Engineer: The target is the foldase PrsA from Lactococcus lactis subsp. cremoris: CQSNQTDQTVATYSGGKVTESSLYKELKQSPTTKTMLANMLIYRALNHAYGKSVSTKTVNDAYDSYKQQYGENFDAFLSQNGFSRSSFKESLRTNFLSEVALKKLKKVSESQLKAAWKTYQPKVTVQHILTSDEDTAKQVISDLAAGKDFAMLAKTDSIDTATKDNGGKISFELNNKTLDATFKDAAYKLKNGDYTQTPVKVTDGYEVIKMINHPAKGTFTSSKKALTASVYAKWSRDSSIMQRVISQVLKNQHVTIKDKDLADALDSYKKLATTN

The starting design is a 75-residue minibinder: MSFPFYLTEEEKRQAEELRELLMSDAEGFIDALAELENIGTPLAIMDVLGIDPMDPADRRAAERFYELYRRYRRR

In silico complex, binder last:
Amino acid sequence: CQSNQTDQTVATYSGGKVTESSLYKELKQSPTTKTMLANMLIYRALNHAYGKSVSTKTVNDAYDSYKQQYGENFDAFLSQNGFSRSSFKESLRTNFLSEVALKKLKKVSESQLKAAWKTYQPKVTVQHILTSDEDTAKQVISDLAAGKDFAMLAKTDSIDTATKDNGGKISFELNNKTLDATFKDAAYKLKNGDYTQTPVKVTDGYEVIKMINHPAKGTFTSSKKALTASVYAKWSRDSSIMQRVISQVLKNQHVTIKDKDLADALDSYKKLATTN
Amino acid sequence: MSFPFYLTEEEKRQAEELRELLMSDAEGFIDALAELENIGTPLAIMDVLGIDPMDPADRRAAERFYELYRRYRRR
């Protein structure tokens, strides 16, 4: 069905004009157009299937958290990622919808939970102070030994802007991949209330670490909720798993591309859906 | 965040190499980033690297990523 009775002019020049249809024809030759179409279809399929499971409040709260985190750098953050404010909200909603789809379409088995249990360590919470040089870290340790407050020292001496104003507090799991191994090793040796007695060398300087909460591992039964959450967190970061989940959503929603020039826009998802 | 919908097996291997370089070899990271085809946005790359910029435990890695990404862009 032809929906365009007149081909609208997009731009003019001395020799003629560029029409919507001519621009569209050129756009179809770009791989980015296929990516755009795929993303539009994925969002719409997810939203149709699971939209009632993701509230506007959930999306707005996530949006506000990013805005607060980046402060005056928020607009630069959006620009660097090719977002407008509205397209960023749509991206956040897509992520939440994808997590709902994952949980609906891929159940965690008992054997997968038991496998996760073998290496499971509960998340720890520490306070930490990062300094650029070793002598500053030694002074922090001396100040702690003299009874000074860790949170006060974090605010004055830490160069970690992410945590210095929150008492230096962070929580992490043993399998975190971004913290220095030396940091994690030192933290896990501490009992609640203890702090490191010598500076811990890390990539960006020296750390002083105080253990706040090092929970007991518990039992498999008591940990099932945390284990399930950790498995889904791991799966949500696995691009192969998520591509298969999205592929199943596209199949369940009967997504069809009618334009022959764009018909292969979803091929990477179709090829992955043949298993599982 | 958006998903990296078009990662090949080679791109996944390159992402693992990038994760190791990010923390240990700034110039190697920038060089490896420059060799990627169709790398997507900074957020997409961080998602592949397992970096959550909203997690305080990952924030220094995220900040290091953006610093190196800006240096890559200036090349």

How does it sit?

Analyst: Binder helix 4 supplies much of the interface: D58 hydrogen-bonds to target N176 and T178, and R60 forms salt bridges with target D204 and E207. Binder T41, P42 and L43 gather around target N81, while the N-terminal loop lies against target N95 and S98. All structures and mutation effects here come from computational prediction, not measurement.

Engineer: What does M54L do? That loop methionine rests on target S65, Y66 and Q69.

Analyst: Predicted binding is about the same, so the starting design remains the parent. Leucine covers the same residues, suggesting either hydrophobic side chain serves.

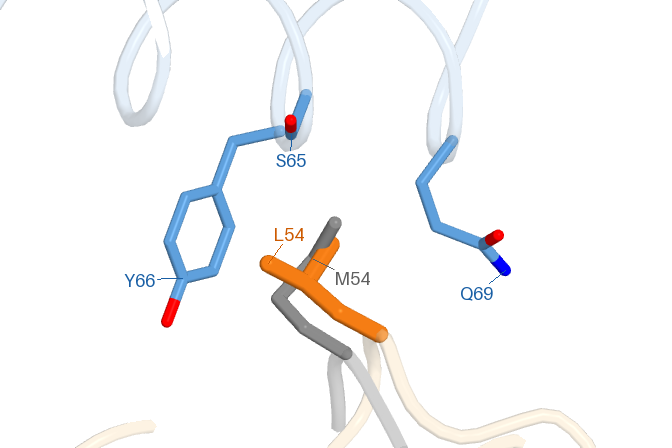
M54L, with the old side chain gray, the new one orange, and target S65, Y66 and Q69 blue. Only one of the repeated predictions is pictured each time, with dashes for its possible hydrogen bonds; the text counts only contacts that most of the models share.

Engineer: And R59Q with A62K, in helix 4? R59 lies against target Q69 and A162, hydrogen-bonding to both; A62 has no steady contact.

Analyst: The pair makes a better predicted binder and becomes the parent. Q59 keeps the bond to target Q69, K62 leans on target Y70, and binder Y66 gains a hydrogen bond to that tyrosine. Lysine may reach a ring that alanine cannot, though this trial alone cannot separate the mutations.

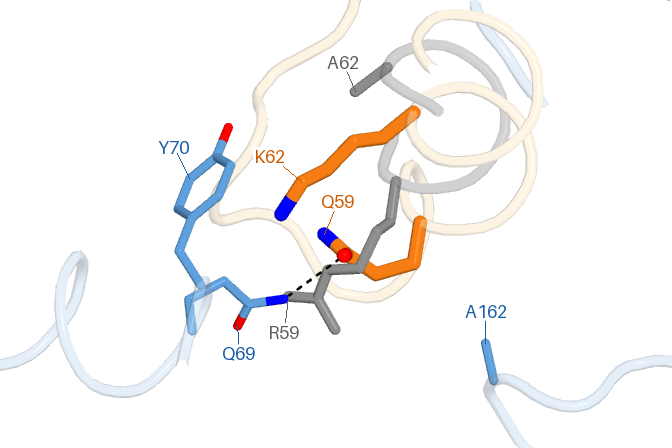
R59Q and A62K beside target Q69, Y70 and A162.

Engineer: What about E63R? This helix 4 glutamate only grazes target T161.

Analyst: The prediction hardly moves, and E63 stays. Arginine just brushes target T161 and A162, probably too lightly for charge to matter.

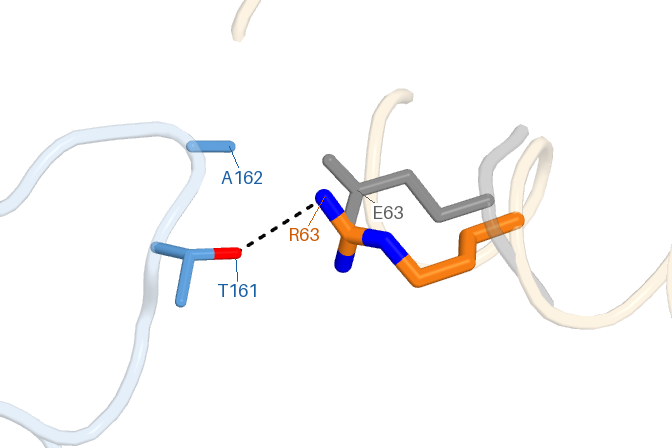
E63R near target T161 and A162.

Engineer: Besides its salt bridges, binder R60 contacts target L130 and D160. What happens with R60K?

Analyst: It is a comparable predicted binder and is not kept. Lysine retains only the bridge to target D204, while binder A57 picks up target I170. A positive charge near that aspartate may be enough.

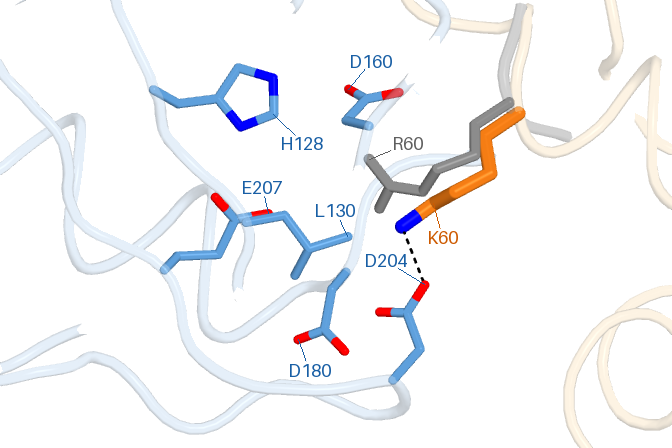
R60K among target L130, D160, D204 and E207.

Engineer: How about S24T with Y66E? S24, in helix 1, has no steady partner; binder Y66 rests on target Y70 and hydrogen-bonds to it.

Analyst: Predicted binding stays level, so the parent stands. T24 also lacks a partner, and E66 preserves the hydrogen bond, suggesting the binder's ring is dispensable here.

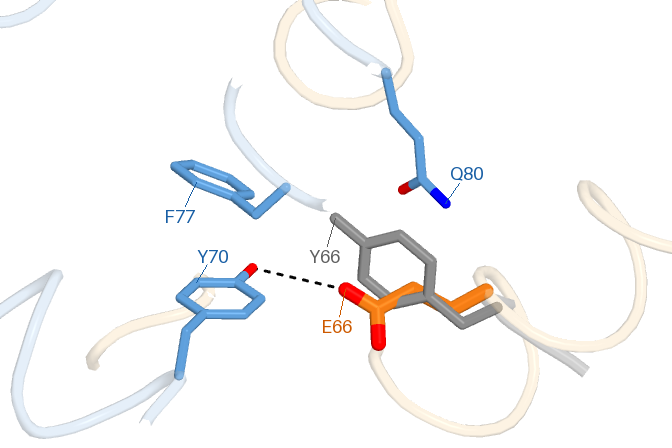
Binder Y66E with target Y70, F77 and Q80.

Engineer: And P42M with Y66M? That replaces the same tyrosine and a helix 3 proline lying against target Q80 and N81.

Analyst: This is a far poorer predicted binder, and it is dropped. No reliable pose emerges, so contacts cannot explain it. Losing proline's rigidity or the hydrogen bond to target Y70 could each contribute.

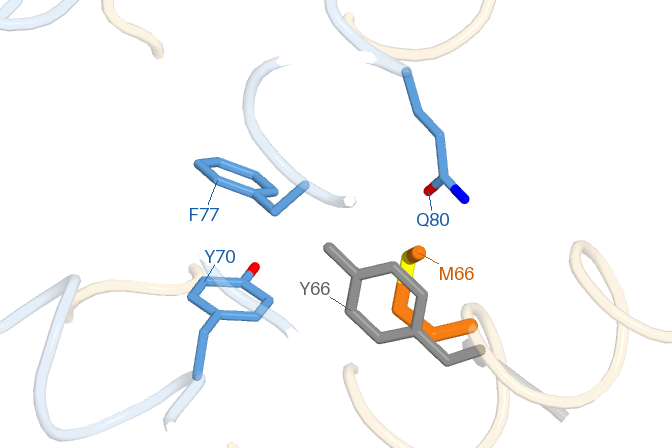
Binder Y66M with target Y70, F77 and Q80.

Engineer: What does the reversion Q59R do? The glutamine hydrogen-bonds to target Q69.

Analyst: It makes little difference to the prediction, and Q59 remains. Arginine rests on target A162 instead. Since either residue serves, A62K probably accounts for the earlier gain.

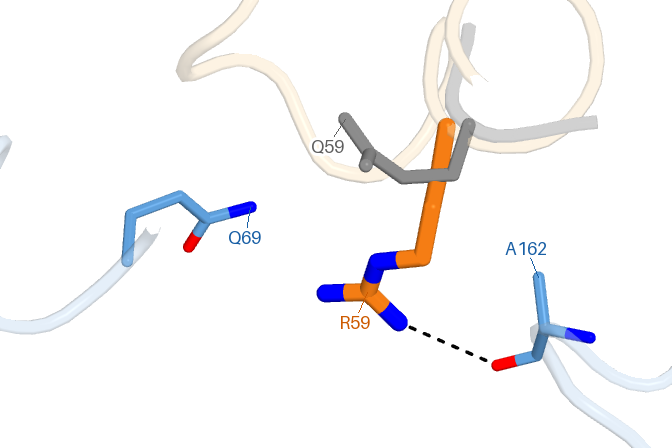
Q59R beside target Q69 and A162.

Engineer: What about F3A, in the N-terminal loop? The ring now just skims target S98 and Y269.

Analyst: The variant is a similar predicted binder and is not adopted. Alanine has no steady contact, and binder P53 gains one with target Y70. The ring apparently contributes little.

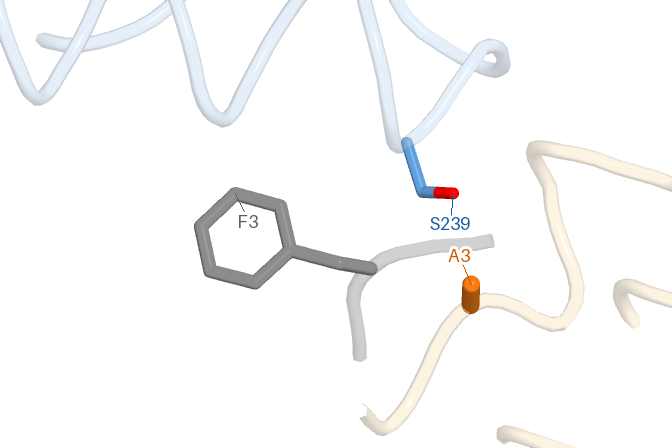
F3A near target S239, with the old binder laid onto the new pose.

Engineer: And Y6N with A57L? Loop residue Y6 lightly touches target S239, S240 and Q243; A57, in helix 4, grazes target S171, F172, N176, T178 and L179.

Analyst: Together they give a poorer predicted binder, so neither is kept. N6 makes a backbone hydrogen bond with target Q243, and L57 presses against target I170, S171 and F172. However, binder D58 loses its bond to target N176. Leucine's bulk may displace its neighbour, though losing the tyrosine could also matter.

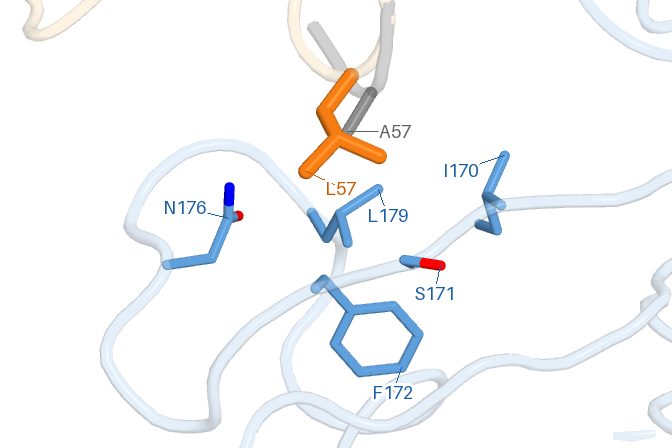
A57L among target I170, S171, F172 and N176.

Engineer: What of A57W with R60H, replacing that alanine and the arginine that bridges to target D204 and E207?

Analyst: The result is a much poorer predicted binder, also discarded. The pose shifts: W57 meets target K123 and S171, H60 has no steady partner, and binder D58 again loses target N176. Added bulk and lost charge are both plausible causes.

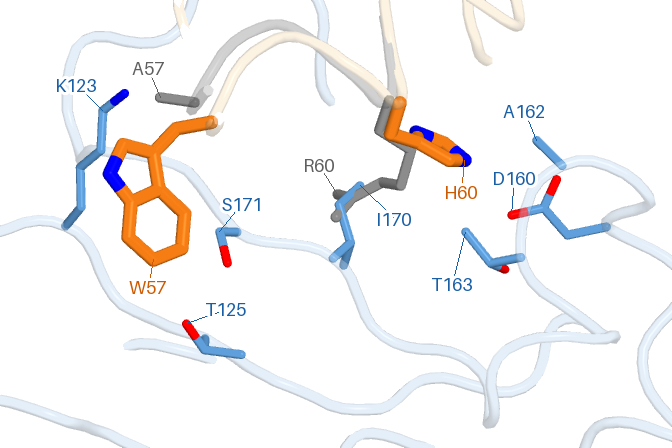
A57W and R60H near target K123, D160 and S171, with the old binder laid onto the new pose.

Engineer: How do M1Y and P4Q fare? In the N-terminal loop, M1 contacts target S91 and N95, and P4 brushes target S239.

Analyst: Predicted binding is essentially unchanged, and the parent stays. Y1 lies against target N95 with a backbone hydrogen bond, while Q4 has no lasting contact. These positions seem tolerant.

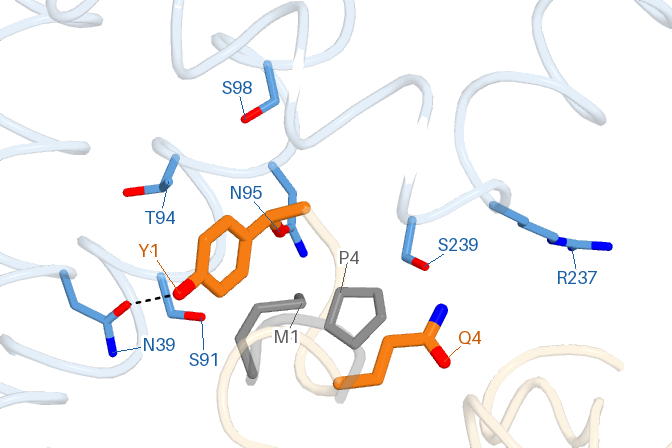
M1Y and P4Q near target S91, N95 and S239, with the old binder laid onto the new pose.

Engineer: And G40D? This loop glycine makes no steady target contact.

Analyst: It yields a better predicted binder, the new parent. Aspartate has no steady contact either, but binder F5 gains target T94, S98 and I246, while binder T41 loses a hydrogen bond to target N81. Replacing glycine may restrict the loop, but local contacts do not explain the gain.

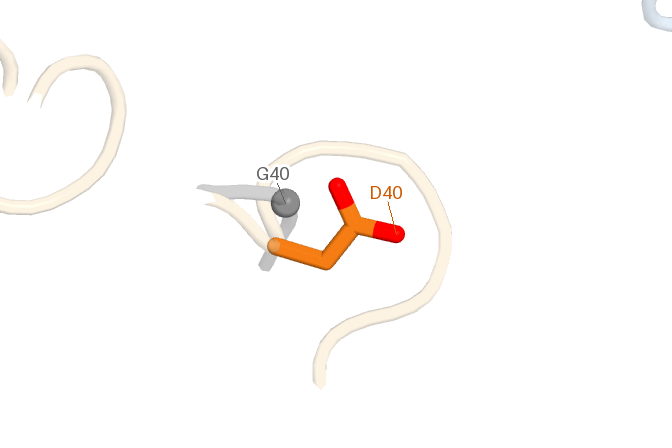
G40D, with no target residue close enough to draw.

Engineer: What about R60E? In this parent, arginine rests on target L130 and pairs with target D204.

Analyst: That makes a far poorer predicted binder, so R60 stays. Glutamate puts a negative charge beside target D204. Repulsion is the likely reason, consistent with lysine being tolerated.

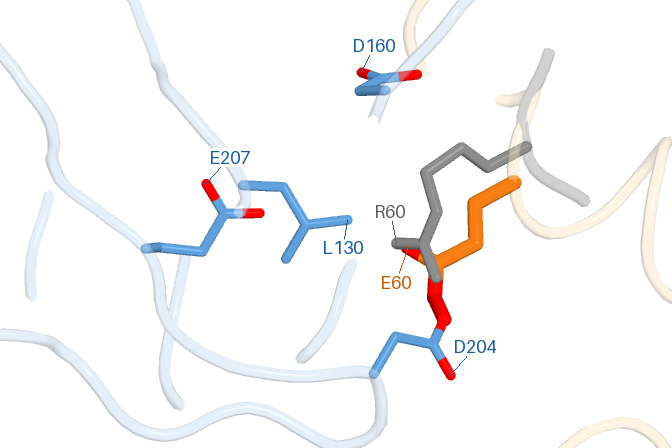
R60E among target L130, D160, D204 and E207.

Engineer: And F5E? This loop phenylalanine sits among target I42, T94, S98, M242, I246 and Y269.

Analyst: Predicted binding is much poorer, and F5 is retained. The variant has no dependable pose to inspect, but a carboxylate probably suits this largely hydrophobic pocket badly, since burying a charge strips away its water.

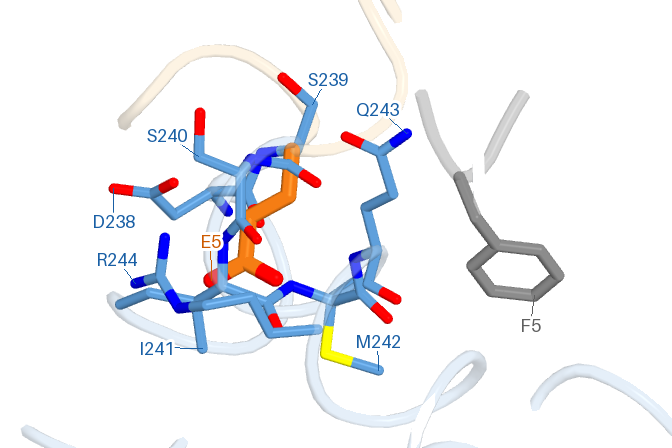
F5E near target S239, M242 and Q243, with the variant laid onto the earlier design's pose.

Engineer: What does A61N do? This helix 4 alanine contacts target T178.

Analyst: It is neither a better nor a poorer predicted binder, so A61 remains. Asparagine keeps the contact and hydrogen-bonds to that threonine's backbone, perhaps merely replacing a bond to water.

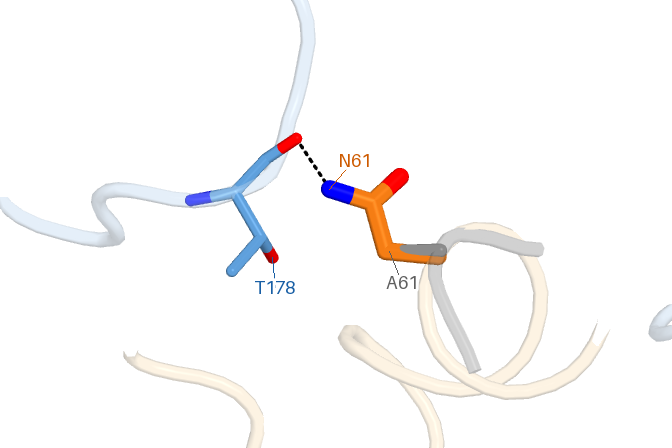
A61N beside target T178.

Engineer: And Q59R with K62L? Q59 bonds to target Q69 and touches target A162; K62 leans on target Y70.

Analyst: The pair is a poorer predicted binder and is set aside. R59 keeps only target A162, and L62 scarcely reaches target Q69 and Y70. Q59R alone is neutral in the earlier parent, so losing lysine's reach is the likelier cause.

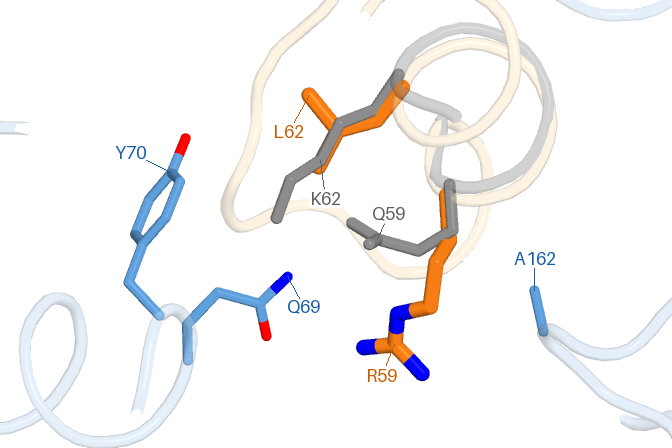
Q59R and K62L beside target Q69, Y70 and A162.

Engineer: Which design is best overall?

Analyst: The one carrying G40D, R59Q and A62K, a far better predicted binder than the start, with a confidently modelled interface: MSFPFYLTEEEKRQAEELRELLMSDAEGFIDALAELENIDTPLAIMDVLGIDPMDPADQRAKERFYELYRRYRRR

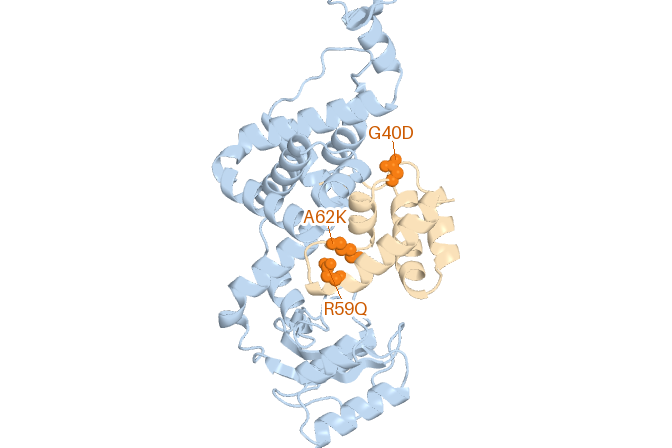
The final complex, with the target pale blue, the binder pale orange, and the G40D, R59Q and A62K side chains as orange spheres.

Engineer: What does this target want from a binder?

Analyst: The predictions favor a hydrophobic ring at binder position 5, a positive charge at 60 facing target D204, and lysine at 62 against target Y70. They also favor aspartate at 40, for unclear reasons. Paired mutations suggest, less firmly, keeping binder 57 small so D58 can bond to target N176, with proline at 42 and a hydrogen-bonding side chain at 66. Binder positions 1, 3, 4, 24, 54, 59, 61 and 63 tolerate the substitutions tried. The predictions argue most clearly against glutamate at 5 or 60, and against pairing P42M with Y66M or A57W with R60H.